Mutating a nanobody against a bacterial aldehyde ferredoxin oxidoreductase C-terminal domain-containing protein

Target sequence: MKHELWTEGEKSQTFCLSGPRGDSARGLLGPGAKLAWTCEASSYFEAMTKYYEYMGWGEYKSGFPEQDKKTYKELGWE

Starting nanobody sequence: EVQLVESGGRLVRTGGSLRLSCAASGSLSSFSDMGWFRQAPGKEREVVALILLVIDEPWHADFVKGRFTISRDNAKNTVYLQMNSLKPEDTAVYYCAAQRLGTNALYWGQGTQVTVSS

The predicted pose of the binder on its target:
């Protein structure tokens, strides 16, 4: 599934899913927000790993590893 | 710096209901994950429920499925745990926890006591 990173200035960022599941988060964006980056991922863990790498935050280590490695296909979303 | 404040824990009878609240000091958009753990006397802390906040996906442990529901209110920077059909086995201190975006640090609240009597 496609994920979107929206930014407004240097300190505001919103990472969300493309499509309807991300609508609530995108609905809170101000008029100055820009789509800065996108990625494809099959799970929350994969998406967060790519996001951390893009931001230069290092390796994503989940505090809830058994719960966030379930694939979007296993959730029935694709 | 992150502050999480739990509230709503109290004494209830078996079969009763409670709602716990966890208020964050800042926007929920600052976290990747947020959820509830519990610890009974002499036991290890265990995960009860969580939300994968970026994808808005709730998760519940099998021992609470059908009885507990996690939810959030972004306007209030608050996560809730609705607990129904309470049993004496649910007696524990309930902790809110969150993982902050940009780190792998897990932050904890002070806990709120839930006691379920026979």
């Amino acid at each position: 599934m496609k994920h979107e990173l929206w930014t407004e200035g240097e300190k505001s960022q919103t990472f969300c899913l493309s499509g309807p599941r991300g609508d609530s988060a995108r609905g809170l964006l101000g008029p100055g927000a820009k789509l800065a980056w996108t990625c494809e991922a099959s799970s929350y863990f994969e998406a967060m790993t790519k996001y951390y790498e893009y931001m230069g935050w290092g390796e994503y280590k989940s505090g809830f590893p058994e719960q966030d490695k379930k694939t979007y296909k296993e959730l029935g979303w694709e | 710096e992150v502050q999480l404040v739990e509230s709503g824990g109290r004494l209830v009878r078996t079969g009763g209901s409670l709602r716990l609240s966890c208020a964050a000091s800042g926007s929920l958009s600052s976290f990747s994950d947020m959820g509830w753990f519990r610890q009974a006397p002499g036991k290890e802390r265990e995960v009860v429920a969580l939300i994968l906040l970026v994808i808005d996906e709730p998760w519940h442990a099998d021992f609470v499925k059908g009885r507990f529901t996690i939810s959030r209110d972004n306007a209030k920077n608050t996560v809730y745990l609705q607990m129904n059909s309470l049993k004496p086995e649910d007696t524990a201190v309930y902790y809110c926890a969150a993982q902050r975006l940009g780190t792998n640090a897990l932050y904890w609240g002070q806990g709120t006591q839930v006691t379920v009597s026979s």

The site on this bacterial protein is rich in aromatic side chains. Target Phe15, Tyr44, Met48 and Trp77 meet the nanobody's CDR2, while target Tyr52, Trp57 and the loop backbone from Glu59 to Gly63 meet CDR3. Target Phe64 lies among binder residues 33, 37, 50 and 106, with the acidic target Asp68 nearby.

All structures and binding effects here are predictions, and none of these nanobodies has been made or assayed. Each step mutates the template, meaning the best design so far. Numbering is sequential along each chain and follows no antibody scheme.

Step 1 is p.Leu52Gly + p.Ile55Val, and predicted affinity is about unchanged. In CDR2, Gly52 gives up the leucine's packing against target Tyr44 and Asp68. Val55 keeps target Leu17 and Trp77 but loses Tyr44 and Tyr72. New contacts, including a hydrogen bond from binder Asp33 to target Gln67, may compensate. The template stays.

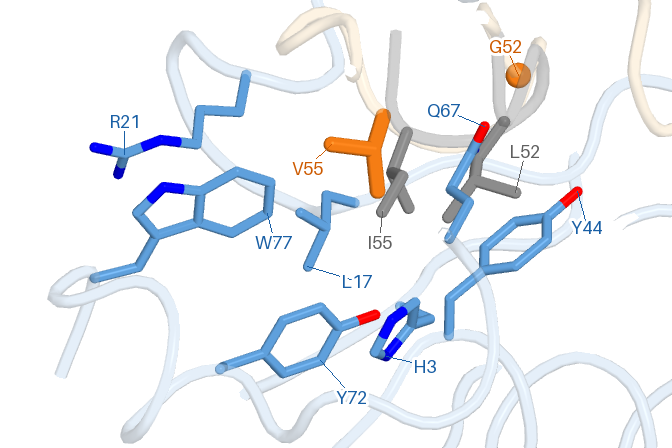
Binder p.Leu52Gly + p.Ile55Val near target Leu17, Tyr44, Gln67 and Trp77, with old side chains gray, new ones orange and target residues blue. Here and below, any dashes link polar atoms that lie close in one sampled model; the description keeps to bonds found in a majority of the models.

Step 2, p.Ile55Val + p.Asn104Gly, is expected to give a weaker binder and is dropped. Val55 loses only target Tyr72, whereas Gly104 in CDR3 loses the asparagine's hydrogen bonds to the backbone of target Glu59 and Lys61. Since Val55 is tolerated in step 1, the missing amide is the likelier cause.

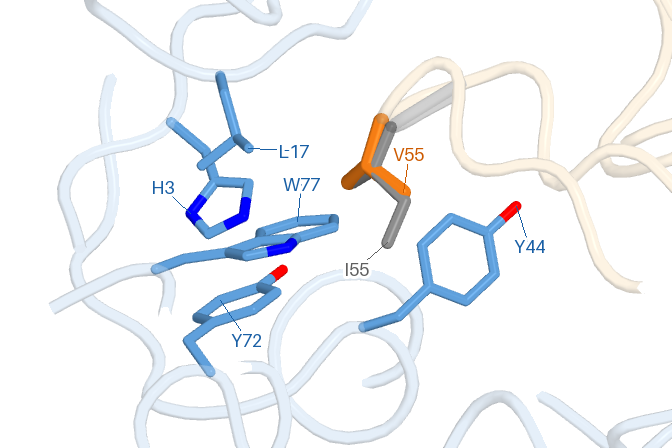
Binder p.Ile55Val beside target Leu17, Tyr44, Tyr72 and Trp77.

In step 3, p.Ser30Asp + p.Asp33Glu is predicted to stabilize the complex. CDR1 position 30 has no lasting contact before or after. Glu33 keeps the hydrogen bond to target Tyr60 and the packing on Phe64, and now lies against target Tyr44 instead of hydrogen bonding to it. Its extra methylene may suit these aromatic surroundings despite the like charge of target Asp68, although this step cannot separate the mutations. Both enter the template.

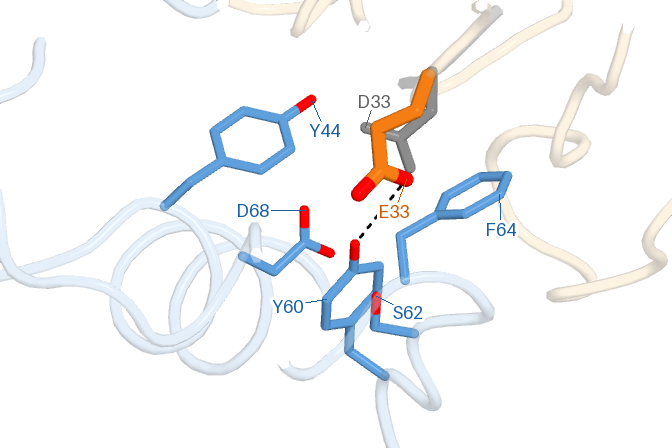
Binder p.Asp33Glu among target Tyr44, Tyr60, Phe64 and Asp68.

Step 4, p.Glu33Gln + p.Ile55Leu, is computed to be neutral. Gln33 replaces the charge repulsion with a hydrogen bond to target Asp68 but loses the bond to Tyr60. Leu55 adds packing on target Tyr72, while the salt bridge from binder Glu57 to target Arg21 disappears. Gains and losses seem to cancel, and the template is kept.

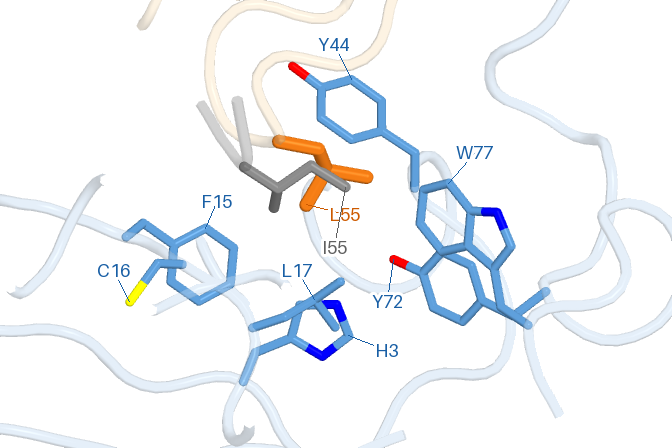
Binder p.Ile55Leu with target Leu17, Tyr44, Tyr72 and Trp77.

With p.Gln99Asp + p.Leu101Thr in step 5, predicted affinity is lower. Binder Gln99 hydrogen bonds to the backbone of target Lys61 and Gly63; aspartate, shorter and lacking a side-chain donor, loses these bonds. Thr101 still meets target Trp57 and exchanges Tyr52 for Tyr51, but offers less nonpolar surface than leucine. Either change could be responsible, and neither is kept.

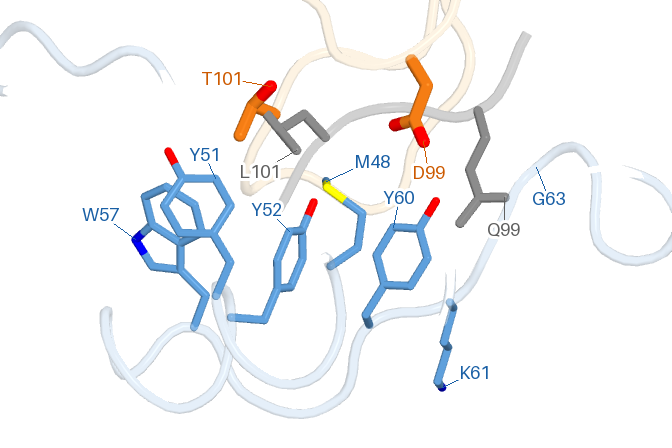
Binder p.Gln99Asp + p.Leu101Thr near target Tyr51, Tyr52, Trp57, Lys61 and Gly63.

Step 6, p.Gln99Arg + p.Gly102Lys, leaves predicted affinity about level. Arg99 loses the glutamine's backbone bonds and only grazes target Gly63. Lys102 retains the main-chain bond to target Tyr52 and adds packing on Trp57, which may offset that loss. The template is unchanged.

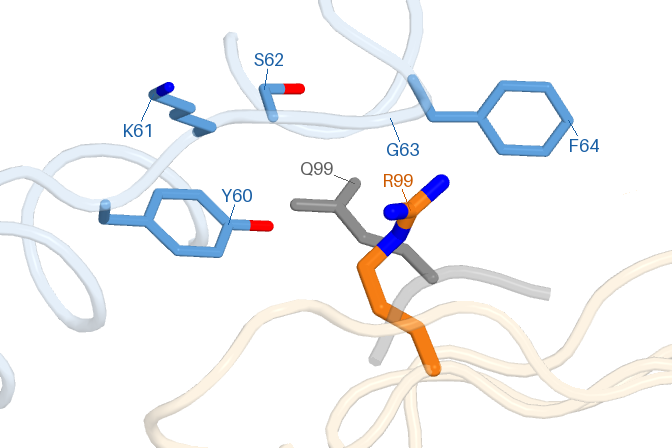
Binder p.Gln99Arg beside the target loop from Tyr60 to Phe64.

Step 7 introduces p.Glu33Lys + p.Val54Thr, which is computed to be unfavorable. Lys33 forms a salt bridge with target Asp68, so the charges look better matched. However, the polar Thr54 loses target Met48 while staying against Phe15 and Tyr44. A hydroxyl in this hydrophobic patch may cost more than the bridge returns, or the lysine may itself fit poorly. The pair is discarded.

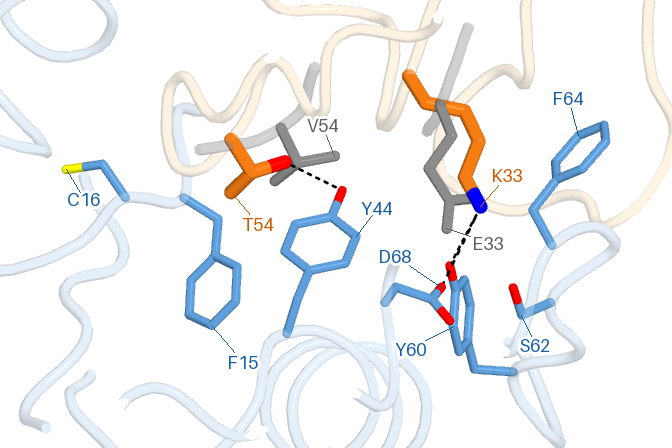
Binder p.Glu33Lys + p.Val54Thr with target Phe15, Tyr44, Tyr60 and Asp68.

In step 8, p.Leu52Gly + p.Asn104Gly is expected to make a much weaker binder and is set aside. No reliable bound arrangement emerges, so new contacts cannot be read. In the template, Leu52 rests on target Tyr44 and Asn104 bonds to the target loop backbone. Removing both supports, while making two CDRs more flexible, may be more than the interface can absorb.

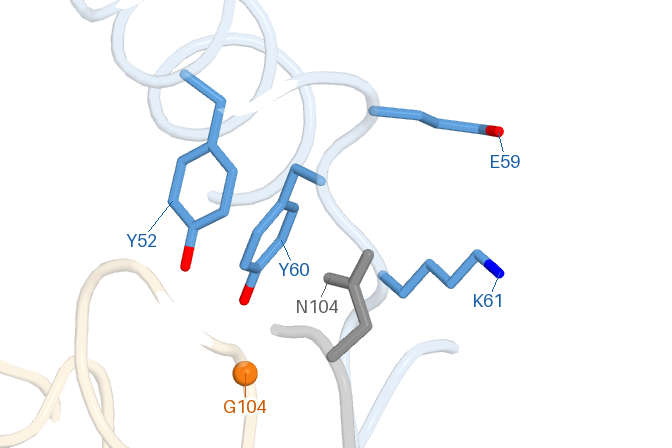
Binder p.Asn104Gly with target Tyr52, Glu59, Tyr60 and Lys61.

Step 9, p.Leu53Ile + p.Gly102Trp, is predicted to destabilize the complex. Position 53 only brushes target Tyr44 in either form. Trp102 gains packing on target Trp57, but binder Leu101 loses target Tyr52 and binder Asn104 loses target Tyr60. The bulky indole may disturb its neighbors, though an effect of Ile53 cannot be excluded. The template stands.

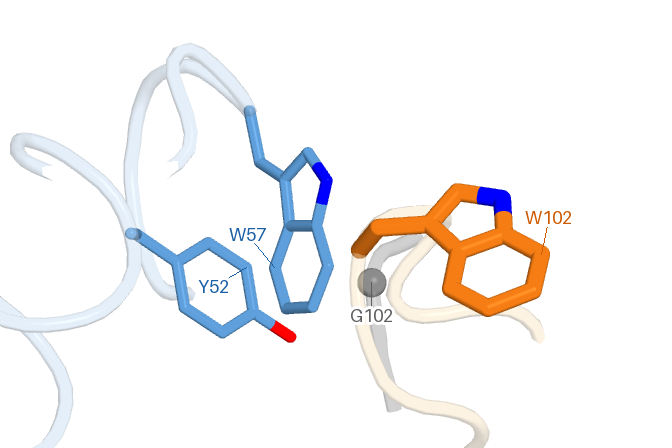
Binder p.Gly102Trp next to target Tyr52 and Trp57.

For step 10, p.Val54Leu + p.Asp56Gly, predicted affinity is essentially the same. Leu54 keeps the valine's contacts with target Phe15, Tyr44 and Met48 and also reaches Tyr51. Gly56 gives up only a marginal contact with target Ser24. The patch appears to have room for a larger aliphatic group, but neither mutation is adopted.

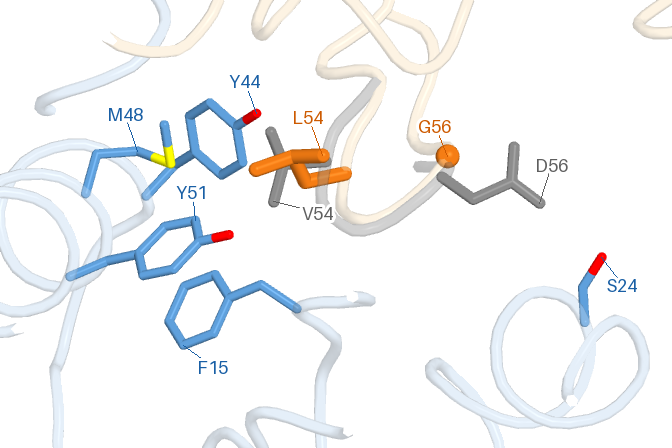
Binder p.Val54Leu + p.Asp56Gly near target Phe15, Ser24, Tyr44, Met48 and Tyr51.

Step 11 is p.Gln99Lys alone, computed to be neither favorable nor unfavorable. Lysine keeps the hydrogen bond to the backbone of target Lys61 and loses the one to Gly63, with gains and losses elsewhere. Another long donor can apparently stand in here. The template retains Gln99.

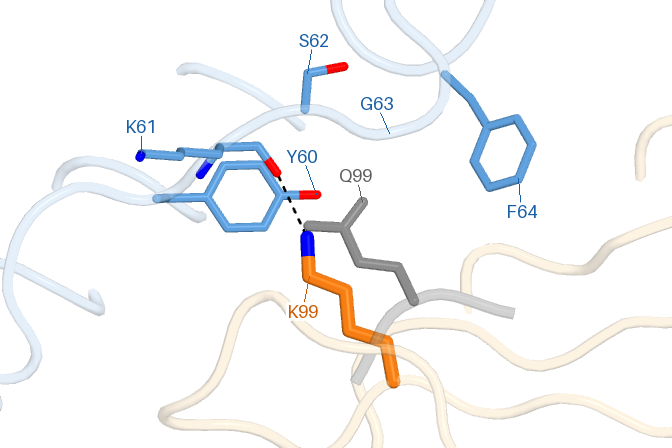
Binder p.Gln99Lys alongside target Lys61, Ser62 and Gly63.

After p.Pro58Ala + p.Arg100Ile in step 12, predicted affinity is higher. Ala58 in CDR2 comes just within reach of target Trp77, and Ile100 in CDR3, like the arginine, hardly meets target Tyr52. Elsewhere, binder Val54 gains target Tyr51 but loses its backbone bond to Tyr44, and binder Trp59 gains target Lys70. The mutated residues' own contacts do not explain the result; altered loop shape is one possibility. Both mutations are carried forward.

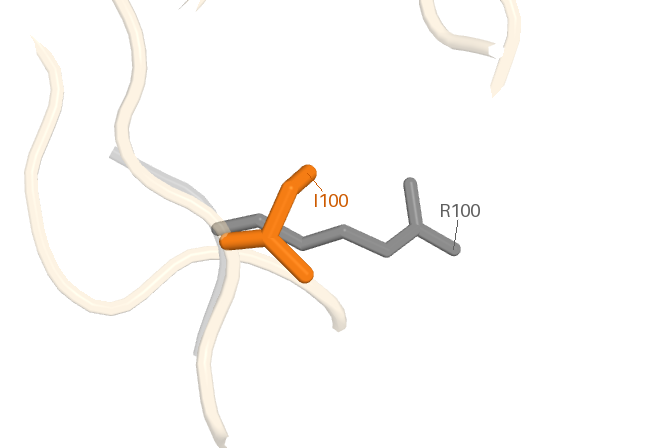
Binder p.Arg100Ile, with no target residue near enough to draw.

Step 13, p.Trp59Gln + p.Ala97Trp, is predicted to destabilize the complex severely. Gln59 keeps target Gln67 but loses Lys70. Ala97 sits against target Phe64, whereas Trp97 makes no stable contact, and binder Glu33 and Phe37 lose that ring too. The large side chain may disrupt the pocket that receives target Phe64, with the lost indole at 59 possibly adding to the cost. Both are rejected.

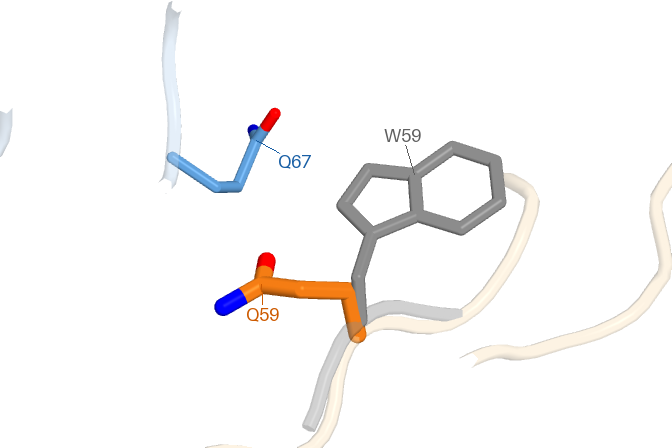
Binder p.Trp59Gln beside target Gln67, with the old binder overlaid on the new pose.

Step 14, the reversion p.Glu33Asp, is computed to be unfavorable. Asp33 keeps its contacts with target Tyr60 and Phe64 and even adds a hydrogen bond to Tyr44. Yet binder Val54 loses target Tyr51, and binder Leu101 and Asn104 lose target Tyr52. This single change supports a role for glutamate in step 3, perhaps because its length lets the other loops seat better. Glu33 stays.

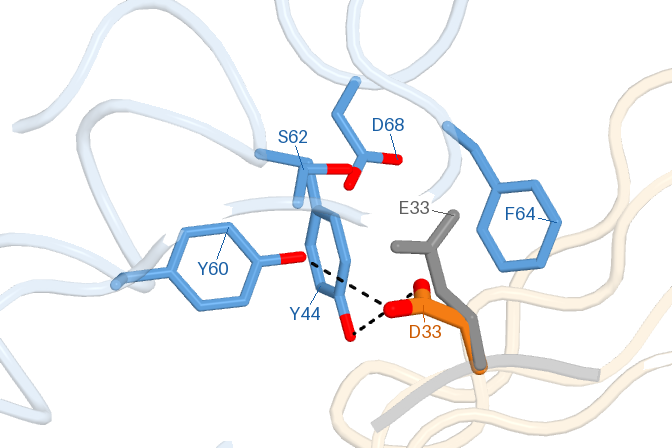
Binder p.Glu33Asp among target Tyr44, Tyr60, Phe64 and Asp68.

With p.Gly102Arg in step 15, the nanobody is expected to be a stronger binder. The backbone bond to target Tyr52 persists, and the new side chain lies against target Trp57 with no other contact changing. That added packing is the likely source of the gain. Lysine and tryptophan reach the same ring without a net benefit, but each comes with a second mutation. Arg102 joins the template.

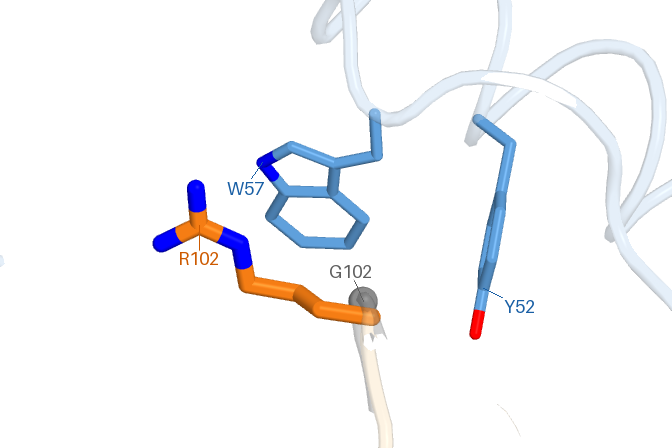
Binder p.Gly102Arg next to target Tyr52 and Trp57.

Step 16 is p.Ser32Asp + p.Leu52Asp, and predicted affinity is far lower. Target Tyr44 loses both the backbone hydrogen bond from binder Ser32 and the packing from binder Leu52. Neither aspartate finds a steady partner, and the nanobody docks differently. Burying carboxylates beside this ring, near target Asp68, is probably costly. The template is retained.

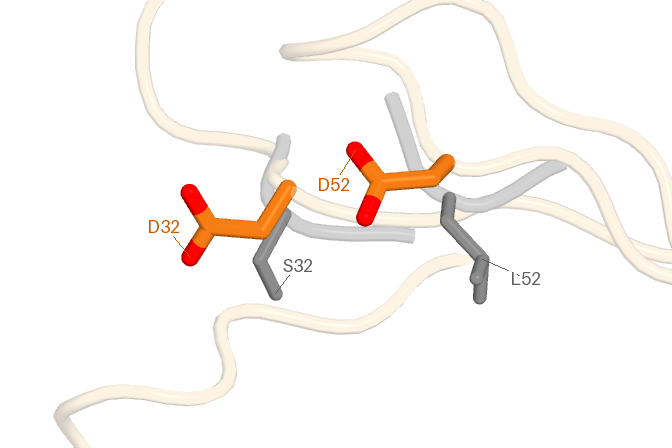
Binder p.Ser32Asp + p.Leu52Asp, with the old binder overlaid on the new pose and no target residue near enough to draw.

In step 17, p.Arg102Ile makes little difference to predicted affinity. Isoleucine preserves both the backbone bond to target Tyr52 and the packing on Trp57, suggesting that covering the ring matters more than positive charge. The template keeps Arg102.

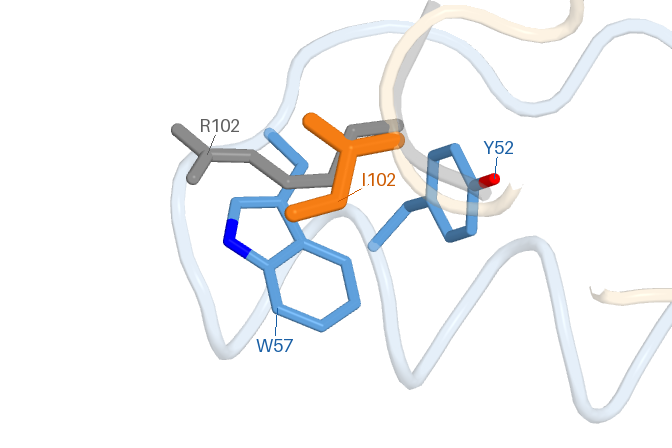
Binder p.Arg102Ile beside target Tyr52 and Trp57.

The best design is the template from step 15, carrying p.Ser30Asp + p.Asp33Glu + p.Pro58Ala + p.Arg100Ile + p.Gly102Arg. It is expected to be a much stronger binder than the starting nanobody, and its interface is modelled with confidence.

Final nanobody sequence: EVQLVESGGRLVRTGGSLRLSCAASGSLSDFSEMGWFRQAPGKEREVVALILLVIDEAWHADFVKGRFTISRDNAKNTVYLQMNSLKPEDTAVYYCAAQILRTNALYWGQGTQVTVSS

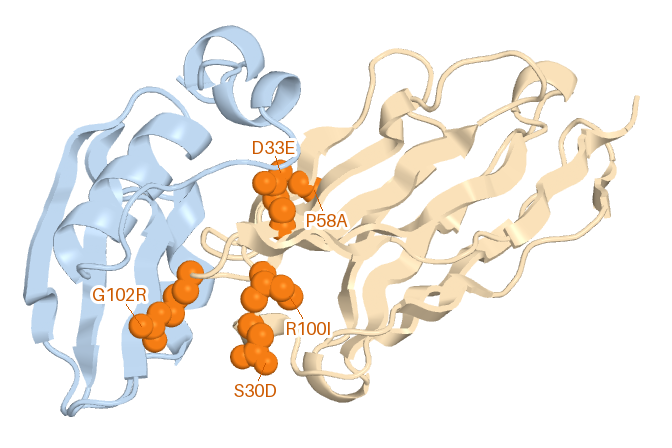
The whole final complex, with the target pale blue, the binder pale orange and side chains that differ from the start as orange spheres.

The predictions favor a binder that covers this target's aromatic rings and hydrogen bonds to its exposed loop backbone. Binder Leu52, Val54 and Ile55 supply aliphatic packing around target Tyr44, with some latitude in size. Binder Phe37, Leu50, Leu106 and a small Ala97 accommodate target Phe64, while binder Trp59 covers target Gln67 and Lys70. At binder position 33, glutamate is preferred to aspartate. In CDR3, the favored arrangement is a long hydrogen-bond donor at 99, leucine at 101, arginine or isoleucine at 102 against target Trp57, and asparagine at 104. Binder Ala58 and Ile100 are favored as a pair, for reasons that remain unclear.

The changes to avoid are mostly inferred from paired mutations. The predictions argue most strongly against aspartates together at binder 32 and 52, glycines together at 52 and 104, and tryptophan at 97 combined with loss of Trp59. They also give no clear reward for neutralizing or reversing the charge facing target Asp68, at least in the combinations tried.